# Design review: a minibinder against a Pseudomonas response regulatory domain-containing protein

Target sequence: MTTTLTLLDGGLLPIQGEIIVIEDDPTLRSLMVDIVAEIGAKAVAFDTADDALTYLLEGHDQCRLVIADQSVPGQIQGIEFIEMVRGRWPYIGAILTSGYLIDPTTVPPSTIYLHKPWSLDDLVIAVASLLQPDHPISKI

Starting binder sequence: MTARERRRRYLERLVKIAEENFEDFSEENQRKVLRLKREVEKGDEEKEPRLEMELLKFLLKVLPN

A model of the two together, with the target as the first chain:
């Protein structure tokens, strides 16, 4: 873990606010929370987009970024969630993840798509590009 | 927890958000809140998916940023 993330120590600035993670696999969800914590952000994790959207509507206005898996339980899937969130809060960044092929034309605008399996570095680079575009980081 | 139990909790949270902001809504929107609350309270499982989406879309439109 630490060796894989060493490339990132010098490139990513502290993140203020929250990153919402929507992933129904509990092992992957826990891993994503750990990654978010290692880059200095606060993770708020859900296994459905329905719960995550309700959380935002409850007035939790510190969210800077959502990372949503396309296929999750409930009525709202990742793409629709991102469309609703970005429509209401246009400054929240969005990352869509999926284990299935996604028609690229269906990915919402200004949304980074990560096809599973993605590396820890891929995720952190995506976060940095959305939240800190003036401080690009790259893999070695 | 079952999927229905999760949807019931979800519906109740959405109604609570609407109630907490009720005084700020127009009369038309206040009537809509009261109707949706009544429908949620009826507990008709068949209607719950529609009520969830209706509440979500309503709140996304009417809540202040």
């Amino acid at each position: 873990m630490t060796t894989t993330l060493t490339l990132l120590d010098g490139g990513l600035l502290p993140i203020q606010g929250e990153i919402i993670v929507i992933e129904d696999d509990p092992t992957l969800r826990s891993l994503m929370v750990d990654i978010v914590a290692e880059i200095g952000a606060k993770a708020v994790a859900f296994d459905t987009a329905d719960d995550a959207l309700t959380y935002l509507l409850e007035g939790h206005d510190q969210c800077r970024l959502v990372i949503a898996d396309q296929s999750v339980p409930g009525q709202i899937q990742g793409i629709e969630f991102i469309e609703m969130v970005r429509g209401r809060w246009p400054y929240i960044g969005a990352i869509l993840t999926s284990g299935y092929l996604i028609d690229p034309t269906t990915v919402p605008p200004s949304t980074i798509y990560l096809h599973k399996p993605w590396s820890l570095d891929d995720l952190v680079i995506a976060v940095a590009s959305l939240l800190q575009p003036d401080h690009p980081i790259s893999k070695i | 927890m079952t999927a229905r139990e999760r949807r019931r909790r979800y519906l109740e949270r959405l109604v609570k958000i609407a109630e907490e902001n009720f005084e700020d809504f127009s009369e038309e929107n206040q009537r809509k809140v009261l109707r949706l609350k009544r429908e949620v309270e009826k507990g008709d499982e068949e209607k719950e998916p529609r009520l969830e989406m209706e509440l979500l879309k309503f709140l996304l439109k009417v809540l202040p940023n």

The site on this Pseudomonas response regulatory domain is largely helical. The target presents an acidic stretch made of Asp47, Asp50, Asp51 and Glu58, and beside it a hydrophobic patch made of Leu53, Leu57, Ile76, Met84 and Trp89. Its Thr48, Thr54, Gln75 and Arg88 offer hydrogen-bonding groups. The 65-residue binder meets this surface with its first and third helices and its C-terminal loop.

All structures and outcomes here are computed predictions, and none has been confirmed by experiment. Each round makes a swap in the current lead, which at first is the starting design.

## Round 1: R13F

Arg13, on the binder's first helix, forms salt bridges with target Asp51 and Glu58 and rests against Thr54. Swapping it for phenylalanine brings a large predicted loss, and the variant cannot be placed reliably on the target. A likely reason is that a neutral ring cannot pair with the carboxylates as arginine does.

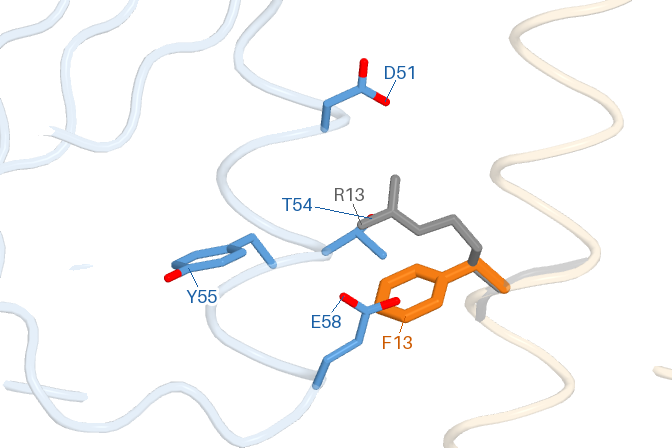
R13F laid onto the earlier design's pose, with the old side chain in gray, the new one in orange, and target Asp51, Thr54, Tyr55 and Glu58 in blue. Each close-up shows one of several predicted models, with close polar atoms joined by dashes; the description keeps to bonds found in a majority of the models.

## Round 2: L60A

On the binder's third helix, Leu60 nestles among target Leu53, Leu57, Met84, Arg88 and Trp89, and its backbone hydrogen-bonds to Arg88. The alanine variant underperforms by a wide margin in silico, with no dependable bound structure. A methyl group is probably too small to cover this hydrophobic patch, and Leu60 stays.

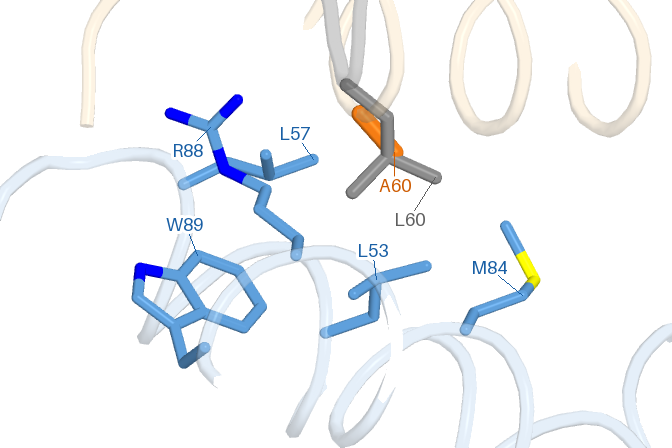
L60A with target Leu53, Leu57, Met84, Arg88 and Trp89.

## Round 3: R13H

Histidine replaces binder Arg13, the partner of target Asp51 and Glu58. The swap is expected to reduce affinity and is not kept. The binding geometry is uncertain, but histidine is shorter than arginine and mostly uncharged at neutral pH, so it plausibly lacks the reach and charge to link those acids.

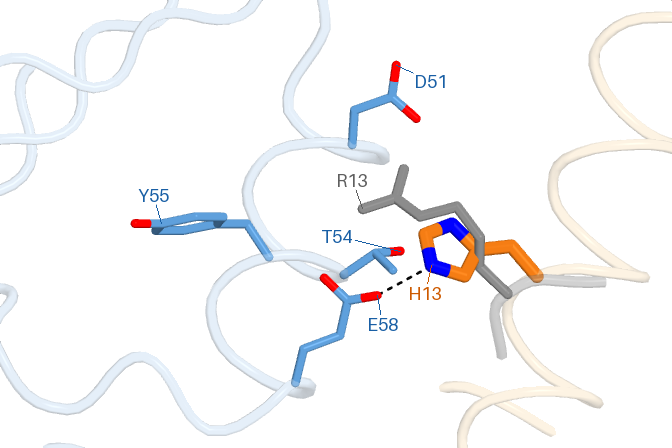
R13H with target Asp51, Thr54, Tyr55 and Glu58.

## Round 4: R13M

Binder Arg13, which lies across target Thr54 and pairs with Asp51 and Glu58, now becomes methionine. The predicted loss is large, no trustworthy complex emerges, and the starting design remains the current lead. Methionine is long and flexible but neutral, which suggests that those features cannot stand in for arginine's charged tip.

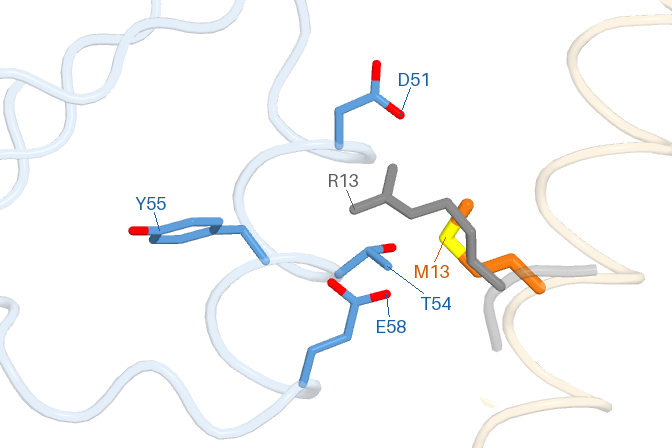
R13M with target Asp51, Thr54, Tyr55 and Glu58.

## Round 5: I17V

Ile17, on the binder's first helix, touches target Leu57 and Glu58, and valine shortens it by one carbon. The variant strongly outperforms the start in silico and becomes the current lead.

Val17 keeps the same partners, while binder Arg13 now also packs against target Glu58. The smaller side chain may let the helix settle more comfortably, although so modest a change in contacts does not fully explain the size of the gain.

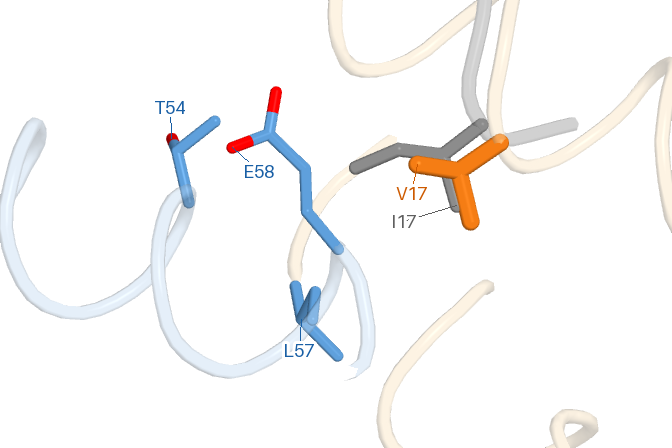
I17V with target Thr54, Leu57 and Glu58.

## Round 6: E52L

Glu52, on the binder's third helix, hydrogen-bonds to target Gln75 and lies near the like-charged Asp50. Leucine in its place is expected to enhance affinity greatly, and the current lead becomes I17V+E52L.

Leu52 only grazes target Asp50 and Gln75, but binder Leu14 and Leu63 pick up contact with target Leu57. The benefit probably comes from taking a charged group, here a repulsive one, out of the interface, which may let the nearby hydrophobic surfaces close together.

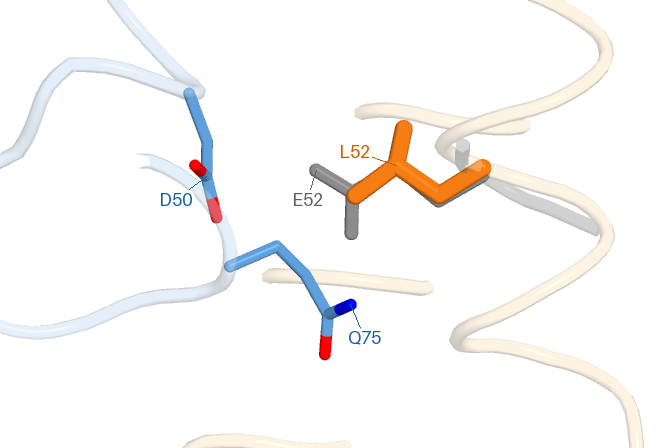
E52L with target Asp50 and Gln75.

## Round 7: L56F

Leu56, a turn further along the binder's third helix, contacts target Leu53. Changing it to phenylalanine gives a predicted gain, and the swap is carried forward in I17V+E52L+L56F.

The ring keeps target Leu53 and extends to Asp50, Thr54, Leu57 and Ile76, so it likely fills space that leucine leaves open. Elsewhere, binder Arg6 adds a salt bridge to target Asp51.

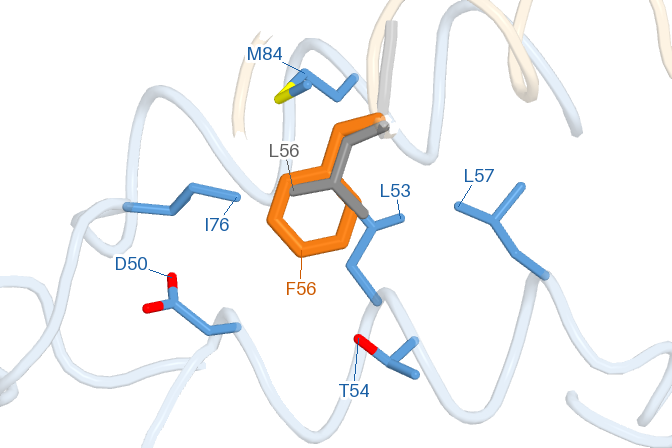
L56F with target Asp50, Leu53, Thr54, Leu57, Ile76 and Met84.

## Round 8: L63W

In the binder's terminal loop, Leu63 leans on target Leu57 and makes a backbone hydrogen bond to Arg88. With tryptophan here, the design underperforms the current lead in silico, so leucine is retained.

Trp63 lies against target Leu57 and Arg88, but the hydrogen bonds to Arg88 from binder positions 60, 63 and 65 disappear, as does the bridge from binder Arg6 to target Asp51. The bulky indole appears to disturb the loop's hold on Arg88.

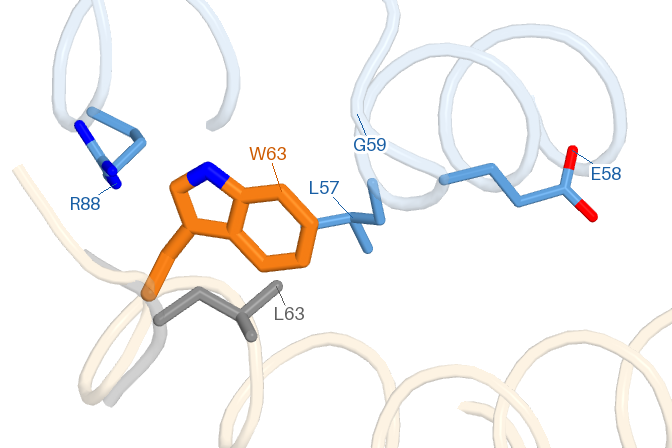
L63W with target Leu57, Glu58, Gly59 and Arg88.

## Round 9: N65Q

The binder's last residue, Asn65, hydrogen-bonds to target Arg88. Lengthening it to glutamine leaves predicted affinity about the same, and the current lead stands. Gln65 scarcely reaches Arg88, and binder Arg6 loses its bridge to target Asp51. Neither interaction seems to contribute much, as is common for exposed polar contacts.

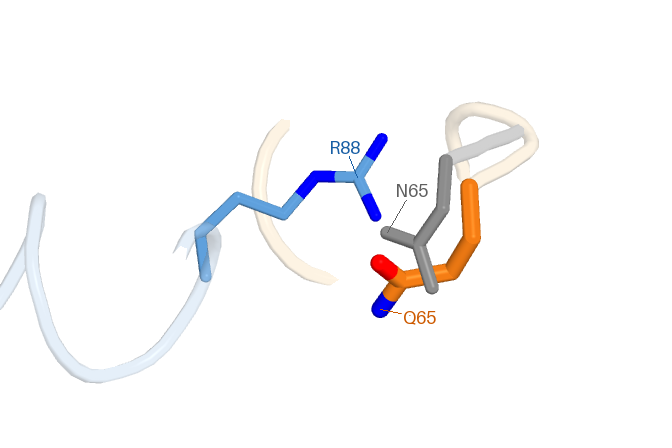
N65Q with target Arg88.

## Round 10: P49N

Pro49, in the binder's third helix, makes only glancing contact with target Gln75 in the current lead. The asparagine variant performs comparably in silico and is not adopted. Asn49 packs against Gln75 and hydrogen-bonds to it, but that bond may simply replace ones that both amides would otherwise make with water.

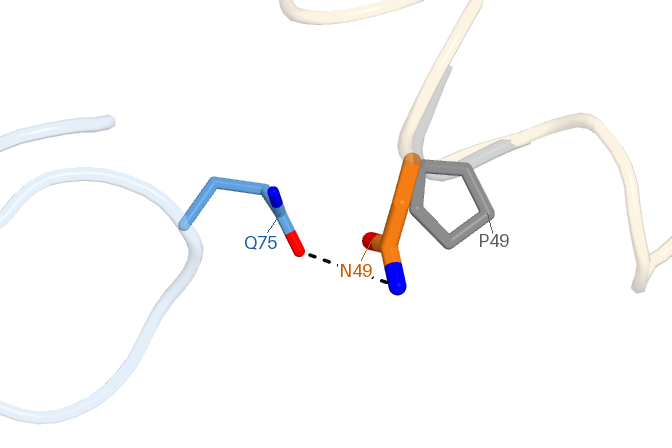
P49N with target Gln75.

## Round 11: R6K

Arg6, on the binder's first helix, pairs with target Asp47 and Asp51. Swapping in lysine has no clear predicted effect, so arginine stays. Lys6 keeps the salt bridge to Asp47 and gives up the one to Asp51, a further sign that the latter is dispensable from this position.

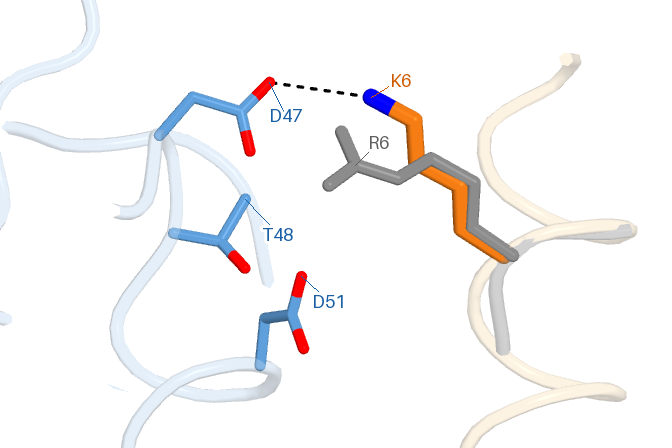
R6K with target Asp47, Thr48 and Asp51.

## Round 12: R13H

Histidine is tried at binder position 13 again, now in a lead whose Arg13 bridges target Asp51 and Glu58 and packs against Thr54 and Glu58. The result is a large predicted loss, and the swap is dropped.

His13 still touches Thr54 and Glu58 and hydrogen-bonds to the latter, but the salt bridges are gone. Binder Val17 also parts from target Leu57 and Glu58, and binder Phe56 from target Thr54. Together with the other swaps here, this suggests that arginine's charge pairing anchors the helix and supports the packing around it.

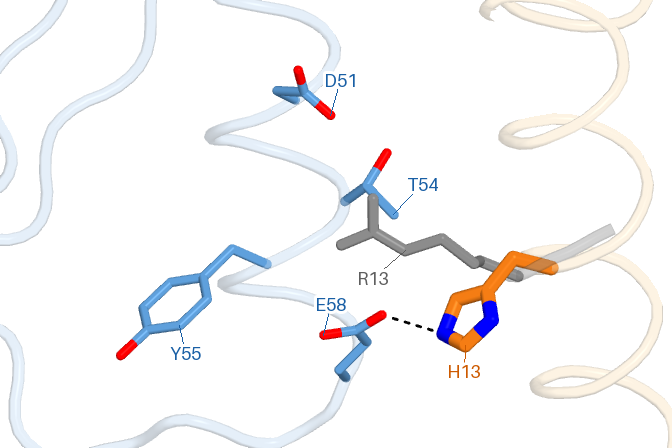
R13H with target Asp51, Thr54, Tyr55 and Glu58.

## Round 13: L52K

Binder Leu52, which just brushes target Asp50 and Gln75, becomes lysine. This is expected to reduce affinity, and Leu52 remains.

Lys52 forms a salt bridge with Asp50, and both packs against and hydrogen-bonds to Gln75. However, packing is lost between binder Arg13 and target Glu58, and between binder Leu14 and target Leu57. Since leucine beats both glutamate and lysine in silico, either charge may cost more in shed water and disturbed packing than its polar contacts repay.

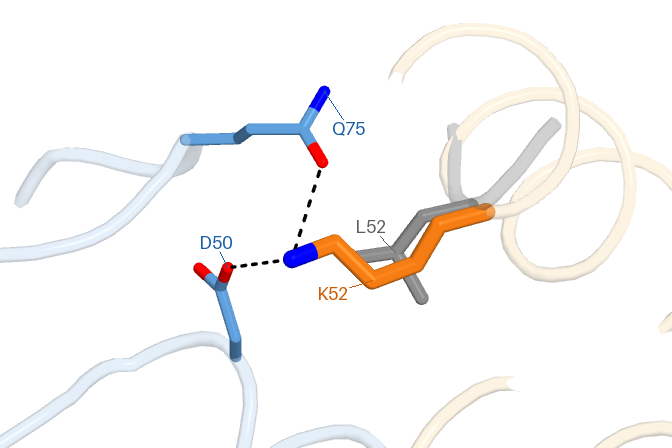
L52K with target Asp50 and Gln75.

## Round 14: F56M

Methionine replaces binder Phe56, whose ring spans target Asp50, Leu53, Thr54, Leu57 and Ile76. The variant is roughly level with the current lead in silico and does not displace it. Met56 retains all those partners except Thr54, and binder Met53 gains contact with target Met84. A long, flexible hydrophobic chain apparently covers this surface about as well as a ring.

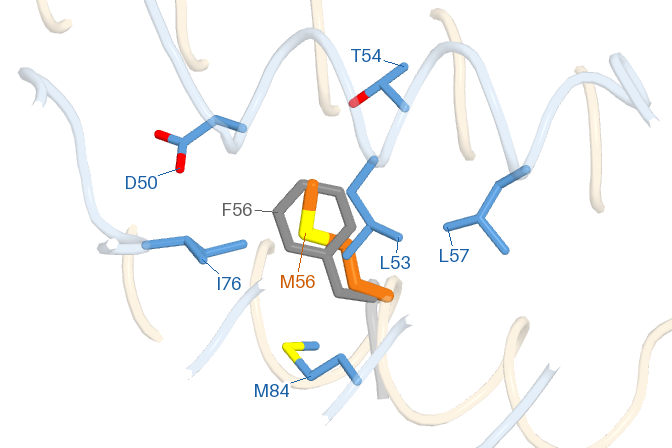
F56M with target Asp50, Leu53, Thr54, Leu57, Ile76 and Met84.

## Round 15: L60V

Binder Leu60, seated against target Leu53, Leu57, Met84, Arg88 and Trp89, is shortened to valine. Predicted affinity hardly moves, and the current lead keeps leucine.

Val60 no longer reaches Met84 or Trp89, but holds on to Leu53, Leu57 and Arg88, including the backbone hydrogen bond. Set beside the alanine result, this implies that the position needs enough hydrophobic bulk to cover these nearer residues.

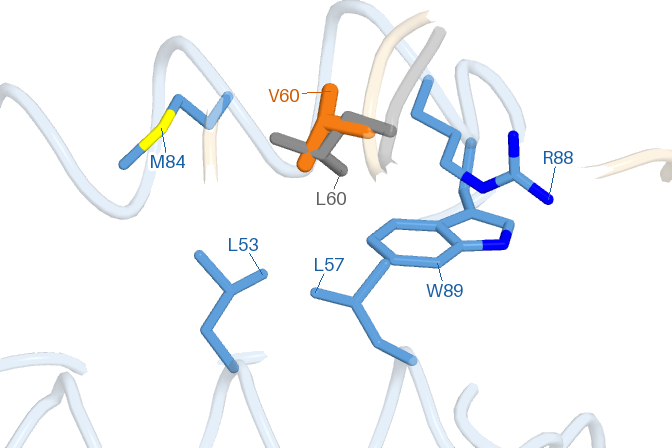
L60V with target Leu53, Leu57, Met84, Arg88 and Trp89.

## Round 16: F56W

Binder Phe56, in contact with target Asp50, Leu53, Thr54, Leu57 and Ile76, is enlarged to tryptophan. Neither a clear gain nor a clear loss is predicted, and phenylalanine stays.

Trp56 lies against target Asp50, Leu53, Gln75 and Ile76 and hydrogen-bonds to Thr54. It gives up target Leu57, while binder Met53 loses target Gln75 and Ile76. The larger ring seems to take over surface from its neighbor with little net benefit.

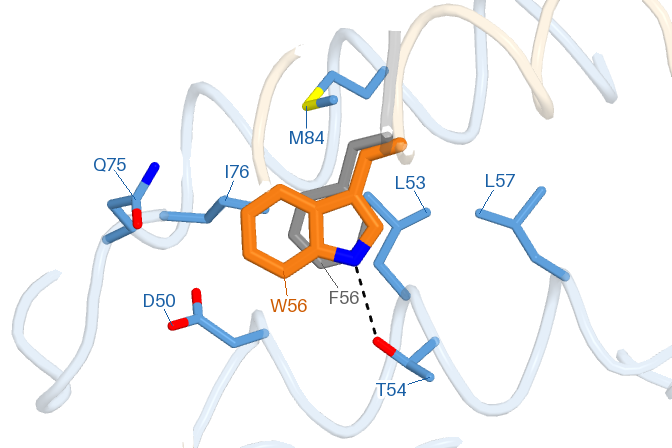
F56W with target Asp50, Leu53, Thr54, Leu57, Gln75, Ile76 and Met84.

## Round 17: Y10R

Tyr10, on the binder's first helix, hydrogen-bonds to target Thr48 and rests on Asp50 and Asp51. With arginine here, expected affinity is essentially unchanged, and the swap is not carried forward.

Arg10 keeps the Thr48 bond and forms salt bridges with Asp50 and Asp51, but binder Arg13 loses its own bridge to Asp51. The neighboring arginines may compete for that carboxylate, offsetting the value of the added charge.

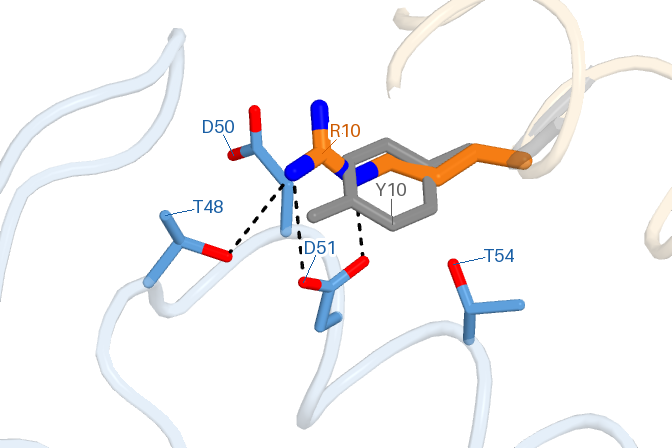
Y10R with target Thr48, Asp50, Asp51 and Thr54.

## The final design

The best design in the series is I17V+E52L+L56F, which far outperforms the start in silico and has a confidently predicted interface.

Final binder sequence: MTARERRRRYLERLVKVAEENFEDFSEENQRKVLRLKREVEKGDEEKEPRLLMELFKFLLKVLPN

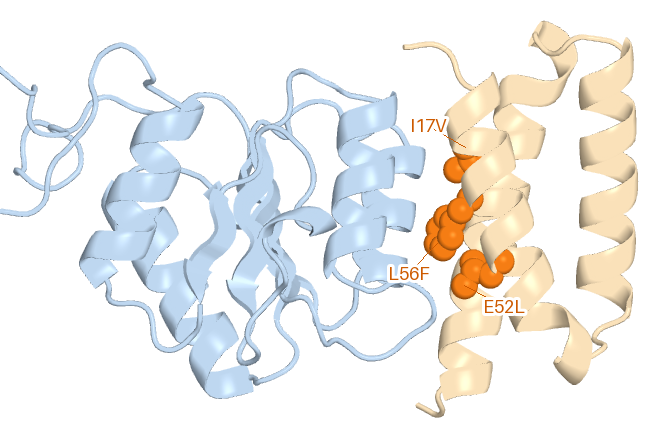
The final complex, with the target in pale blue, the binder in pale orange and the side chains of I17V+E52L+L56F as orange spheres.

## What this target wants from a binder

Along the binder's first helix, the predictions favor positive charge facing the target's acids. Arg13, paired with target Asp51 and Glu58, is the clearest requirement, while either arginine or lysine serves at position 6. Position 17 favors the compact valine over isoleucine against target Leu57 and Glu58.

Along the third helix, they favor hydrophobic side chains. Position 60 needs bulk on the scale of valine or leucine over target Leu53 and Leu57. Position 56 does best with phenylalanine, methionine or tryptophan, all of which reach beyond target Leu53 to Asp50 and Ile76. Position 52 prefers neutral leucine, even though it makes little direct contact.

The predictions argue against uncharged replacements at binder position 13, alanine at 60, glutamate or lysine at 52, and tryptophan at 63, where leucine preserves the loop's hydrogen bonds to target Arg88. Added polar contacts at binder positions 10, 49 and 52 bring no predicted gain, so a new hydrogen bond or salt bridge should be weighed against the water and existing contacts it may displace.